User: What is the starting design, and how does it sit on its target?

Target, a GNAT family N-acetyltransferase from Alphaproteobacteria: MFTFEPATVEDFDRLLQLRLRCMRESLERIGRFDEWRAYDRFRNSYRPHYTRLIMQPQGELAGCVAMGPADGDLRLEHFYIAPEQQGKGLGSAVLRQLLAEADAAALPIRLSVLQQSDAGRFYARHGFMQTGEDEWDVYYVRAPQAGGQPMEKQLR

Starting minibinder: MPTPEELLARLGFPPEERAFWARYLAIKIRRHGPSASMYDGLYRLADKSPEERRESRRRAAEAVAR

This is the structural model for those sequences.
């Protein structure tokens, strides 16, 4: 169970810390310079207008996701699930809701993942198709699907 | 948002590497549009050895040529 809440500029530090926790492997090699890089990267890419907080019923922050218009399609980025909330199907549940929103709007969703990231498998399981890649990124698109419920449910 | 040149300088890339990556990013933006993650590769690359960065440039040039 989760709810969305809109992010604001005041959520920057909170979401930076969430991102840092999700990148633990990279952090194991961090010196002072790497902390500056993590801050700089997030500061340059944070878009609160398109970012939603993922909240648990007790009010705990479980993650975040940014999705908004880009060049006529939707672009999804900054999708993080807090480590203590991973492995429980929360990421899939959140993504399914975002896919339903895109379907209702009849818009494709575009995203990219870093090369060698495991995230590509996750998106592929939800109907995203690889459309290309370059030195750093693998690109995916998910086409909107017509209709909501399966036909047998609609006949009931 | 910094320009690609500003970021490359802040991350300590030598001038010749900056020119390459600035052009690479311009092509990437033209092909795929800008995104919040478009600089992620640079942040990762800044920690690599000169040899690893040279290999990355070779692979990136091949990707652009396609």
């Amino acid at each position: 169970m989760f709810t969305f809440e809109p992010a604001t500029v005041e959520d920057f530090d909170r979401l930076l810390q969430l991102r840092l926790r999700c990148m633990r492997e990279s952090l194991e090699r961090i010196g002072r310079f790497d902390e500056w890089r993590a801050y700089d990267r997030f500061r340059n890419s944070y878009r609160p207008h398109y970012t939603r907080l993922i909240m648990q019923p007790q009010g705990e922050l479980a993650g975040c996701v940014a999705m908004g218009p880009a060049d006529g399609d939707l672009r999804l980025e900054h999708f993080y699930i807090a480590p203590e909330q991973q492995g429980k199907g929360l990421g899939s549940a959140v993504l399914r809701q975002l896919l339903a929103e895109a379907d209702a709007a009849a818009l494709p969703i575009r995203l990219s993942v870093l090369q060698q990231s495991d995230a590509g498998r996750f998106y592929a399981r939800h109907g995203f198709m690889q459309t290309g890649e370059d030195e750093w990124d693998v690109y995916y698109v998910r086409a909107p699907q017509a209709g909501g419920q399966p036909m047998e449910k609609q006949l009931r | 948002m910094p320009t690609p040149e500003e970021l490359l300088a802040r991350l300590g890339f030598p001038p010749e590497e900056r020119a390459f990556w600035a052009r690479y990013l311009a092509i990437k933006i033209r092909r795929h549009g800008p995104s919040a993650s478009m600089y992620d590769g640079l942040y990762r690359l800044a920690d690599k050895s000169p040899e690893e960065r040279r290999e990355s440039r070779r692979r990136a040039a091949e990707a652009v040529a396609r």

Expert: The binder has four helices and touches two main regions. Helices 2, 3 and 4 gather around the target's Asp134, Glu135, Trp136 and Asp137, an acidic stretch surrounding a large aromatic ring. Helices 1 and 3 meet a helical surface running from the target's Trp36 to Asn44, while the binder's central loop lies by target Arg75 and Glu77.

The structures are computed, and every statement about binding is a prediction drawn from scoring a modeled interface, not a measurement. Each mutant is compared with the reference, the best design up to that point.

User: What does Arg10His do in helix 1?

Expert: Arg10His is predicted to weaken binding. The binder's arginine rests against target Trp36 and forms a salt bridge with target Asp40, though it is also near the like-charged target Arg43. Histidine is shorter and mostly neutral, so it probably cannot keep the bridge, but the mutant cannot be placed reliably enough to tell.

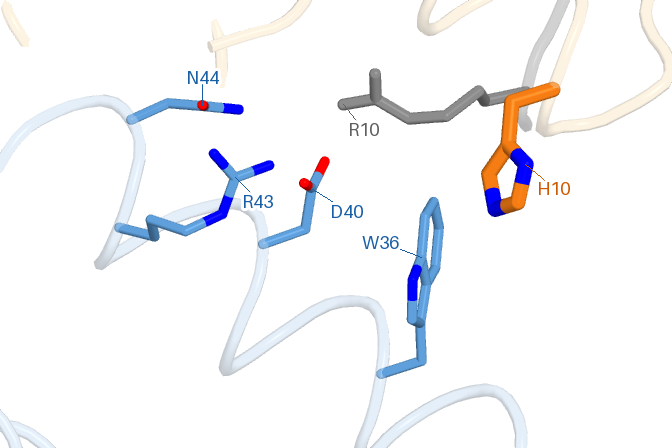
Arg10His overlaid on the reference pose near target Trp36, Asp40, Arg43 and Asn44, with the old side chain gray, the new one orange and target residues blue. In every panel, a dashed line is a polar contact in that particular model; the discussion ignores those that don't recur across predictions.

User: And Leu11Val, next door?

Expert: Leu11Val leaves predicted affinity about unchanged. Leucine touches target Trp36 and Arg37, whereas the shorter valine makes no lasting contact. The binder shifts, losing contacts with target Asn44, Ser45 and Arg75 and gaining others with Leu114, Trp136 and Tyr139, which may balance out. The starting design remains the reference.

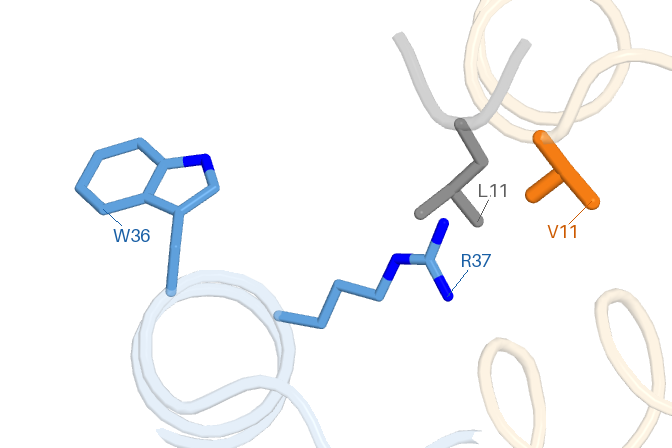
Leu11Val beside target Trp36 and Arg37.

User: How does Leu42Met fare in helix 3?

Expert: Leu42Met ranks worse. The binder's leucine lies against target Trp136, and with methionine the model finds no dependable placement. Both are hydrophobic, so the branched, less flexible shape of leucine may be what suits this spot.

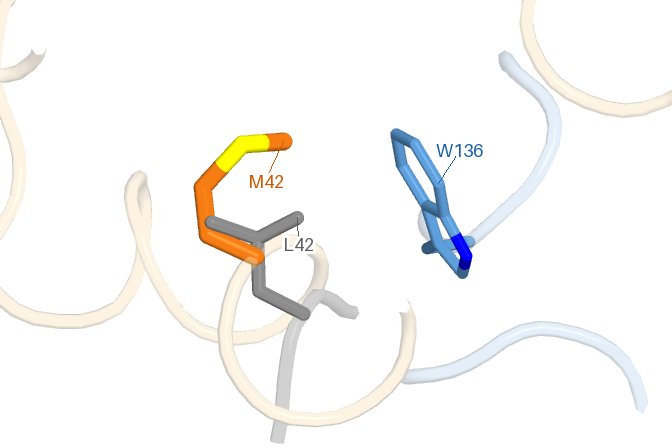
Leu42Met beside target Trp136.

User: What about Arg59Asn in helix 4?

Expert: With Arg59Asn, predicted affinity decreases. The binder's arginine lies along target Glu135 and forms a salt bridge with it. Asparagine has neither that reach nor the charge, a plausible explanation, although the mutant's position on the target is uncertain.

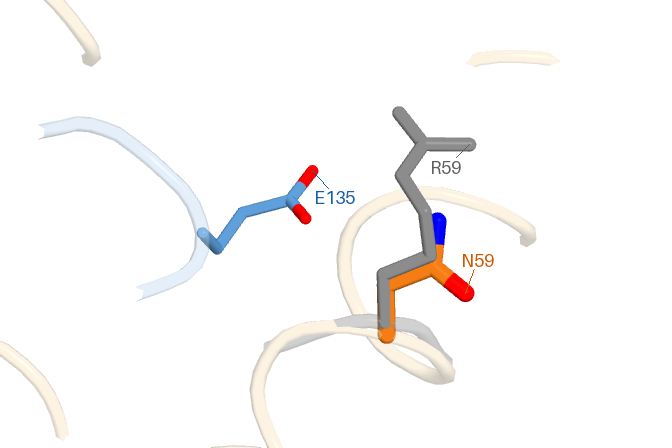
Arg59Asn beside target Glu135.

User: What happens with Tyr24Phe in helix 2?

Expert: Tyr24Phe is predicted to strengthen binding. Tyrosine touches target Asp134 and Trp136, and hydrogen bonds to Asp134 and the Glu135 backbone. Phenylalanine gives up those bonds but fits against all three residues. Elsewhere, binder Lys28 gains a hydrogen bond to target Tyr139, and binder Arg44 eases away from target Leu114. The ring's fit seems to matter more than the hydroxyl, whose bonds may not repay the cost of shedding water. This mutant becomes the reference.

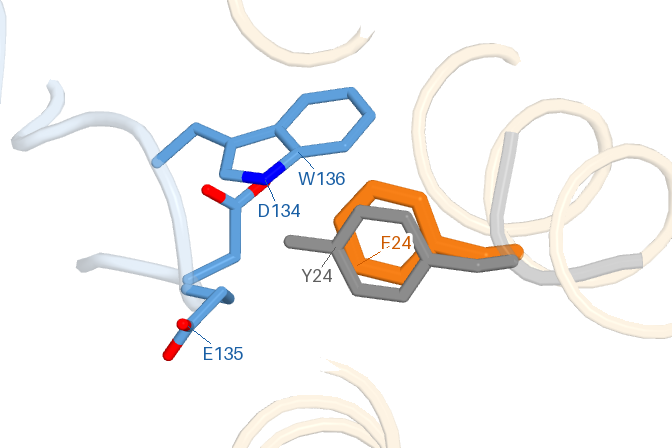
Tyr24Phe among target Asp134, Glu135 and Trp136.

User: With Phe24 in place, what does Leu11Val do?

Expert: Here Leu11Val is inferior by the score. In this reference, leucine only grazes target Arg37, and valine has no consistent partner. The binder's central loop loses contacts with target Arg75 and Glu77, while new ones appear at target Trp136 and Asp137. The cost may come from that rearrangement more than from position 11 itself.

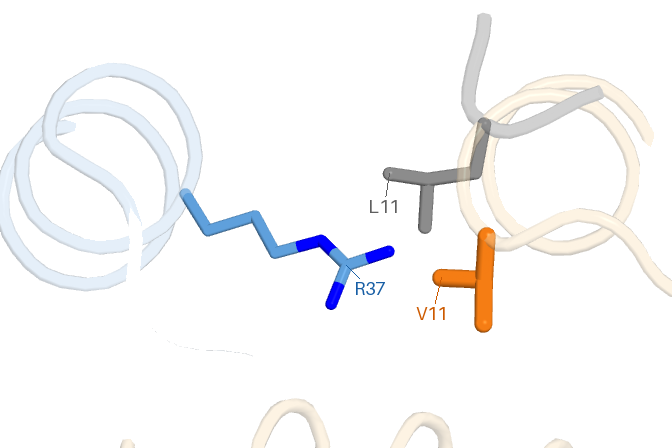
Leu11Val near target Arg37.

User: And Arg44Leu in helix 3?

Expert: Arg44Leu ranks about the same as the reference. The binder's arginine just brushes target Leu114 and Trp136. Leucine settles against Leu114, and binder Asp47 is no longer close to the like-charged target Asp34. Both changes look favorable, yet neither brings a clear benefit, so the substitution is not kept.

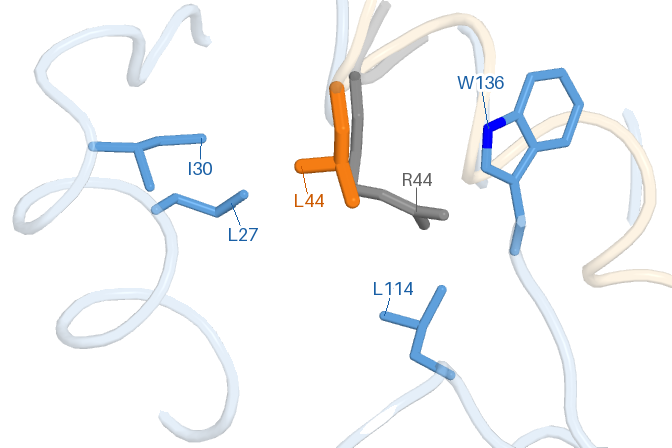
Arg44Leu with target Leu27, Ile30, Leu114 and Trp136.

User: How about Lys28Ile in helix 2?

Expert: The Lys28Ile mutant is expected to be a much weaker binder. Lysine forms salt bridges with target Asp134 and Asp137 and a hydrogen bond with target Tyr139. Isoleucine can make none of these, and no reliable arrangement of the complex emerges. This acidic pair appears to need a positive partner.

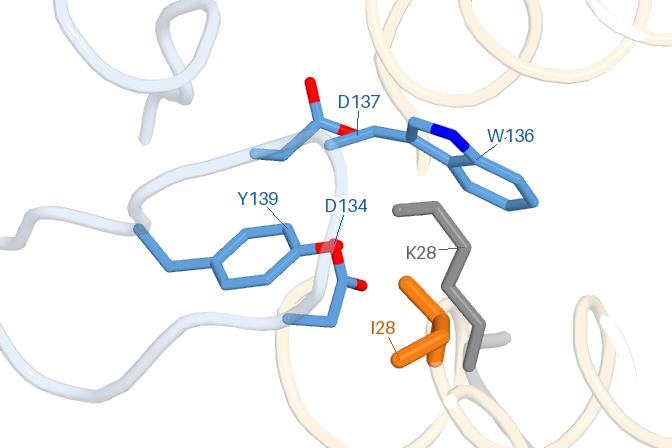
Lys28Ile with target Asp134, Trp136, Asp137 and Tyr139.

User: What does Gly41Ala do in helix 3?

Expert: Gly41Ala is predicted to weaken binding. Glycine scarcely reaches target Trp136, while alanine's methyl group meets it, as binder Leu25 and Lys28 now do. Binder Ser37 also bonds to target Asp137. However, the central loop loses contacts with target Arg75, and binder Ser56 loses its hydrogen bond to target Glu135. Even a methyl group may be enough to nudge the binder off its other contacts.

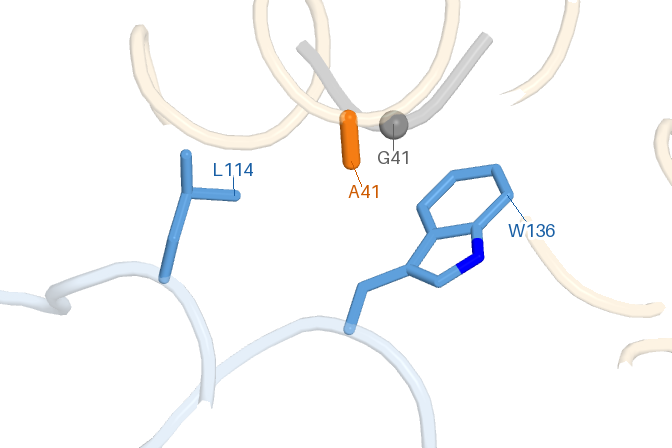
Gly41Ala near target Leu114 and Trp136.

User: And Ala63Asp in helix 4?

Expert: Predicted affinity increases greatly with Ala63Asp. Alanine touches target Asp134, and aspartate keeps that contact while adding a hydrogen bond to the target's Glu135 backbone. Binder Leu25 and Leu45 also close against target Trp136. An acid beside an acidic stretch might be expected to repel, but the backbone bond and fuller enclosure of the tryptophan seem to outweigh that. The reference is now Tyr24Phe+Ala63Asp.

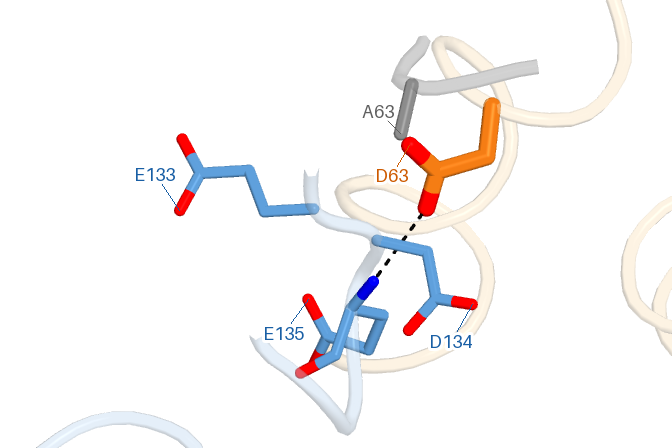
Ala63Asp beside target Glu133, Asp134 and Glu135.

User: What does Leu11Val do on this background?

Expert: Leu11Val now ranks far worse. Leucine makes only glancing contact with target Arg37, while valine hydrogen bonds to it through the backbone. Binder Ser37 gains bonds to target Ser112 and Asp137, and binder Tyr43 loses its bond to target Asn44. These contacts do not explain so large a drop. The same substitution has gone from neutral to costly as the rest of the binder has changed.

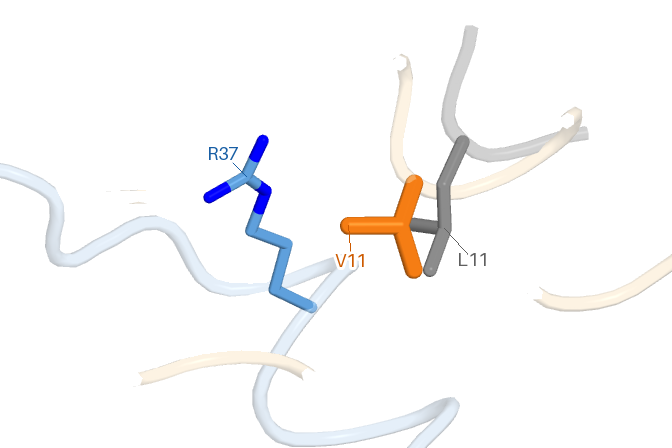
Leu11Val next to target Arg37.

User: And Arg10His on the same background?

Expert: Arg10His is again inferior by the score. Histidine leans on target Trp36 and avoids the like charge of target Arg43, but the salt bridge to target Asp40 is gone. Binder Leu45 also leaves target Trp136, amid other small shifts. Both results at this position suggest that arginine's bridge is worth the nearby repulsion.

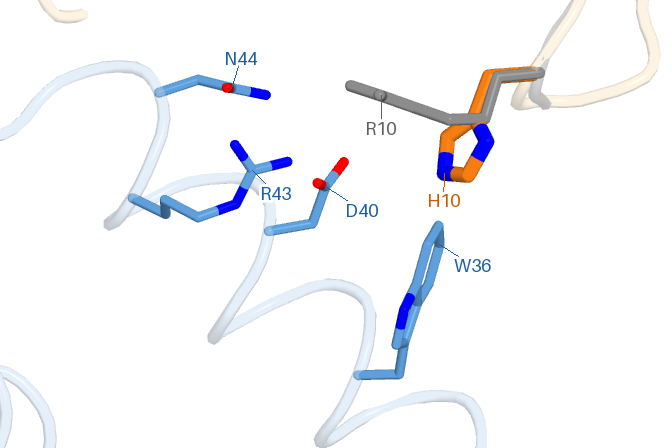
Arg10His with target Trp36, Asp40, Arg43 and Asn44.

User: What about Leu42Asp in helix 3?

Expert: Leu42Asp is predicted to weaken binding severely. It replaces a hydrophobic contact on target Trp136 with a short, charged side chain, and the model cannot settle on a placement. Together with the methionine result, this suggests that the position needs both nonpolar character and a suitable shape.

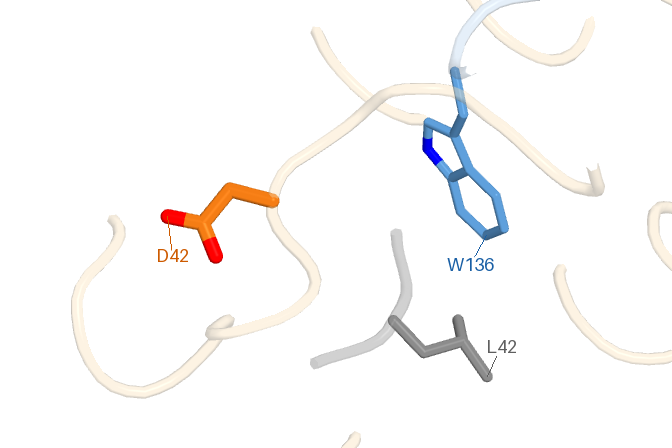
Leu42Asp overlaid on the reference pose beside target Trp136.

User: How does Pro2Leu fare, in the loop at the N-terminus?

Expert: The Pro2Leu mutant is expected to be a weaker binder. Proline sits against target Asn44, whereas leucine holds no persistent contact. Proline's rigid ring may help keep this end of the chain against the target.

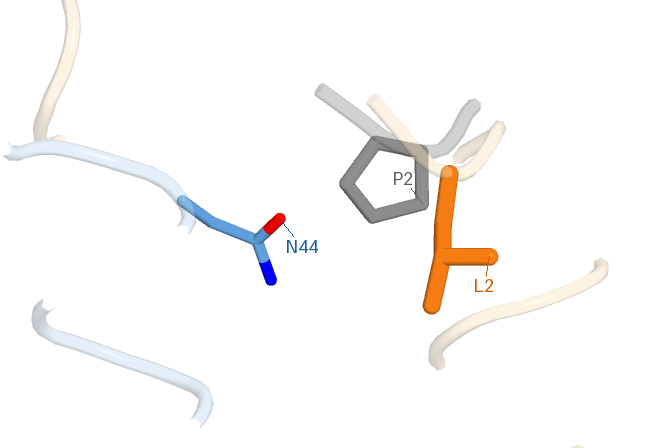
Pro2Leu near target Asn44.

User: And Pro34Ala, in the central loop?

Expert: Pro34Ala makes essentially no difference to predicted affinity. Proline's backbone hydrogen bonds to target Arg75, which alanine only skims. Binder Ala36 loses a contact with target Glu77, while binder Arg44 gains one with target Leu114. The proline appears dispensable, but with no gain the reference stays as it is.

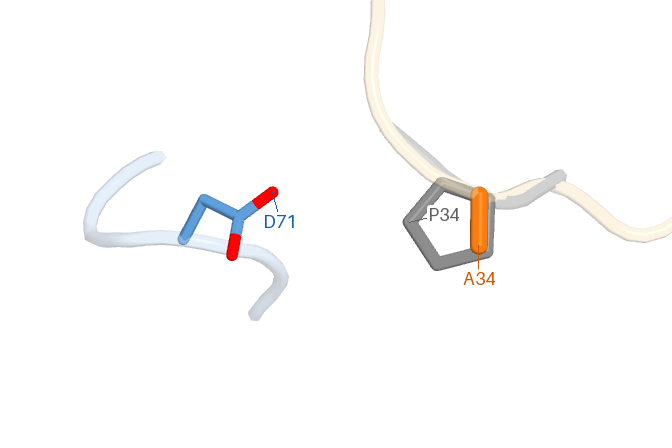
Pro34Ala with target Asp71.

User: What does Asp47Asn do in helix 3?

Expert: Predicted affinity decreases with Asp47Asn. The binder's aspartate forms a salt bridge with target Arg37 while sitting near the like-charged target Asp34. Asparagine removes the repulsion but keeps only a hydrogen bond to Arg37, and a new touch from binder Leu11 on that arginine does not compensate. The attraction seems to count for more than the repulsion.

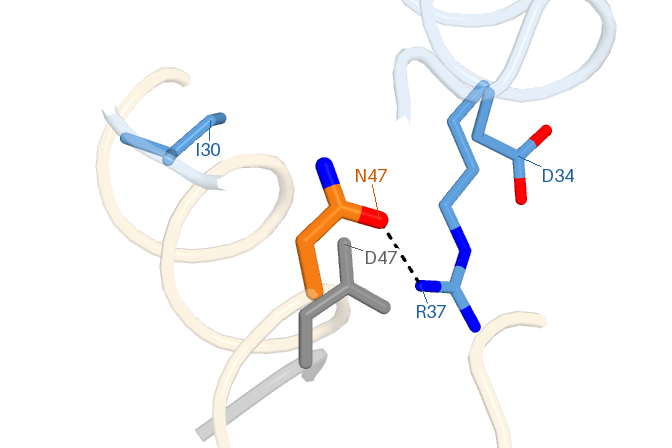
Asp47Asn with target Ile30, Asp34 and Arg37.

User: And Leu25Phe in helix 2?

Expert: Leu25Phe ranks far worse. The binder's leucine nestles against target Trp136, and with phenylalanine there is no trustworthy model of the complex. The larger, rigid ring may not fit among the side chains already surrounding the tryptophan.

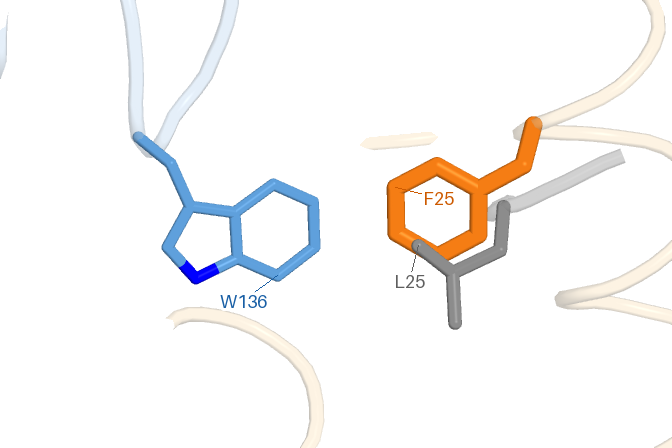
Leu25Phe beside target Trp136.

User: Which design comes out best overall?

Expert: Tyr24Phe+Ala63Asp is expected to be a much stronger binder than the starting design, and its interface is predicted with confidence.

Its sequence is: MPTPEELLARLGFPPEERAFWARFLAIKIRRHGPSASMYDGLYRLADKSPEERRESRRRAAEDVAR

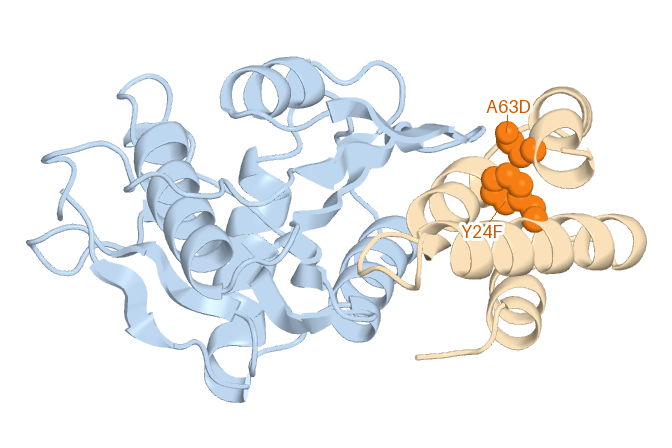
The whole final complex, with the target pale blue, the binder pale orange and the Tyr24Phe and Ala63Asp side chains as orange spheres.

User: So what does this target want from a binder?

Expert: The predictions favor a close-fitting hydrophobic enclosure for target Trp136, supplied by binder Trp21, Phe24, Leu25, Leu42 and Leu45. Phenylalanine is preferred to tyrosine at binder position 24, and leucine to the alternatives tried at 25 and 42, with glycine better than alanine at 41.

Around that center, they favor well-placed polar partners. Binder Lys28 pairs with target Asp134 and Asp137, binder Arg59 with target Glu135, and binder Asp63 with the Glu135 backbone. On the target's helical surface, binder Arg10 pairs with target Asp40 and binder Asp47 with target Arg37, each worth keeping despite a like charge nearby. Binder Pro2 and Leu11 are also best retained, while positions 34 and 44 tolerate the one substitution tried at each.

The predictions argue against crowding the tryptophan, putting an acid at binder position 42, or neutralizing those salt bridges. They also caution against judging a substitution by its new contacts alone, since a local gain can come with losses elsewhere on the interface.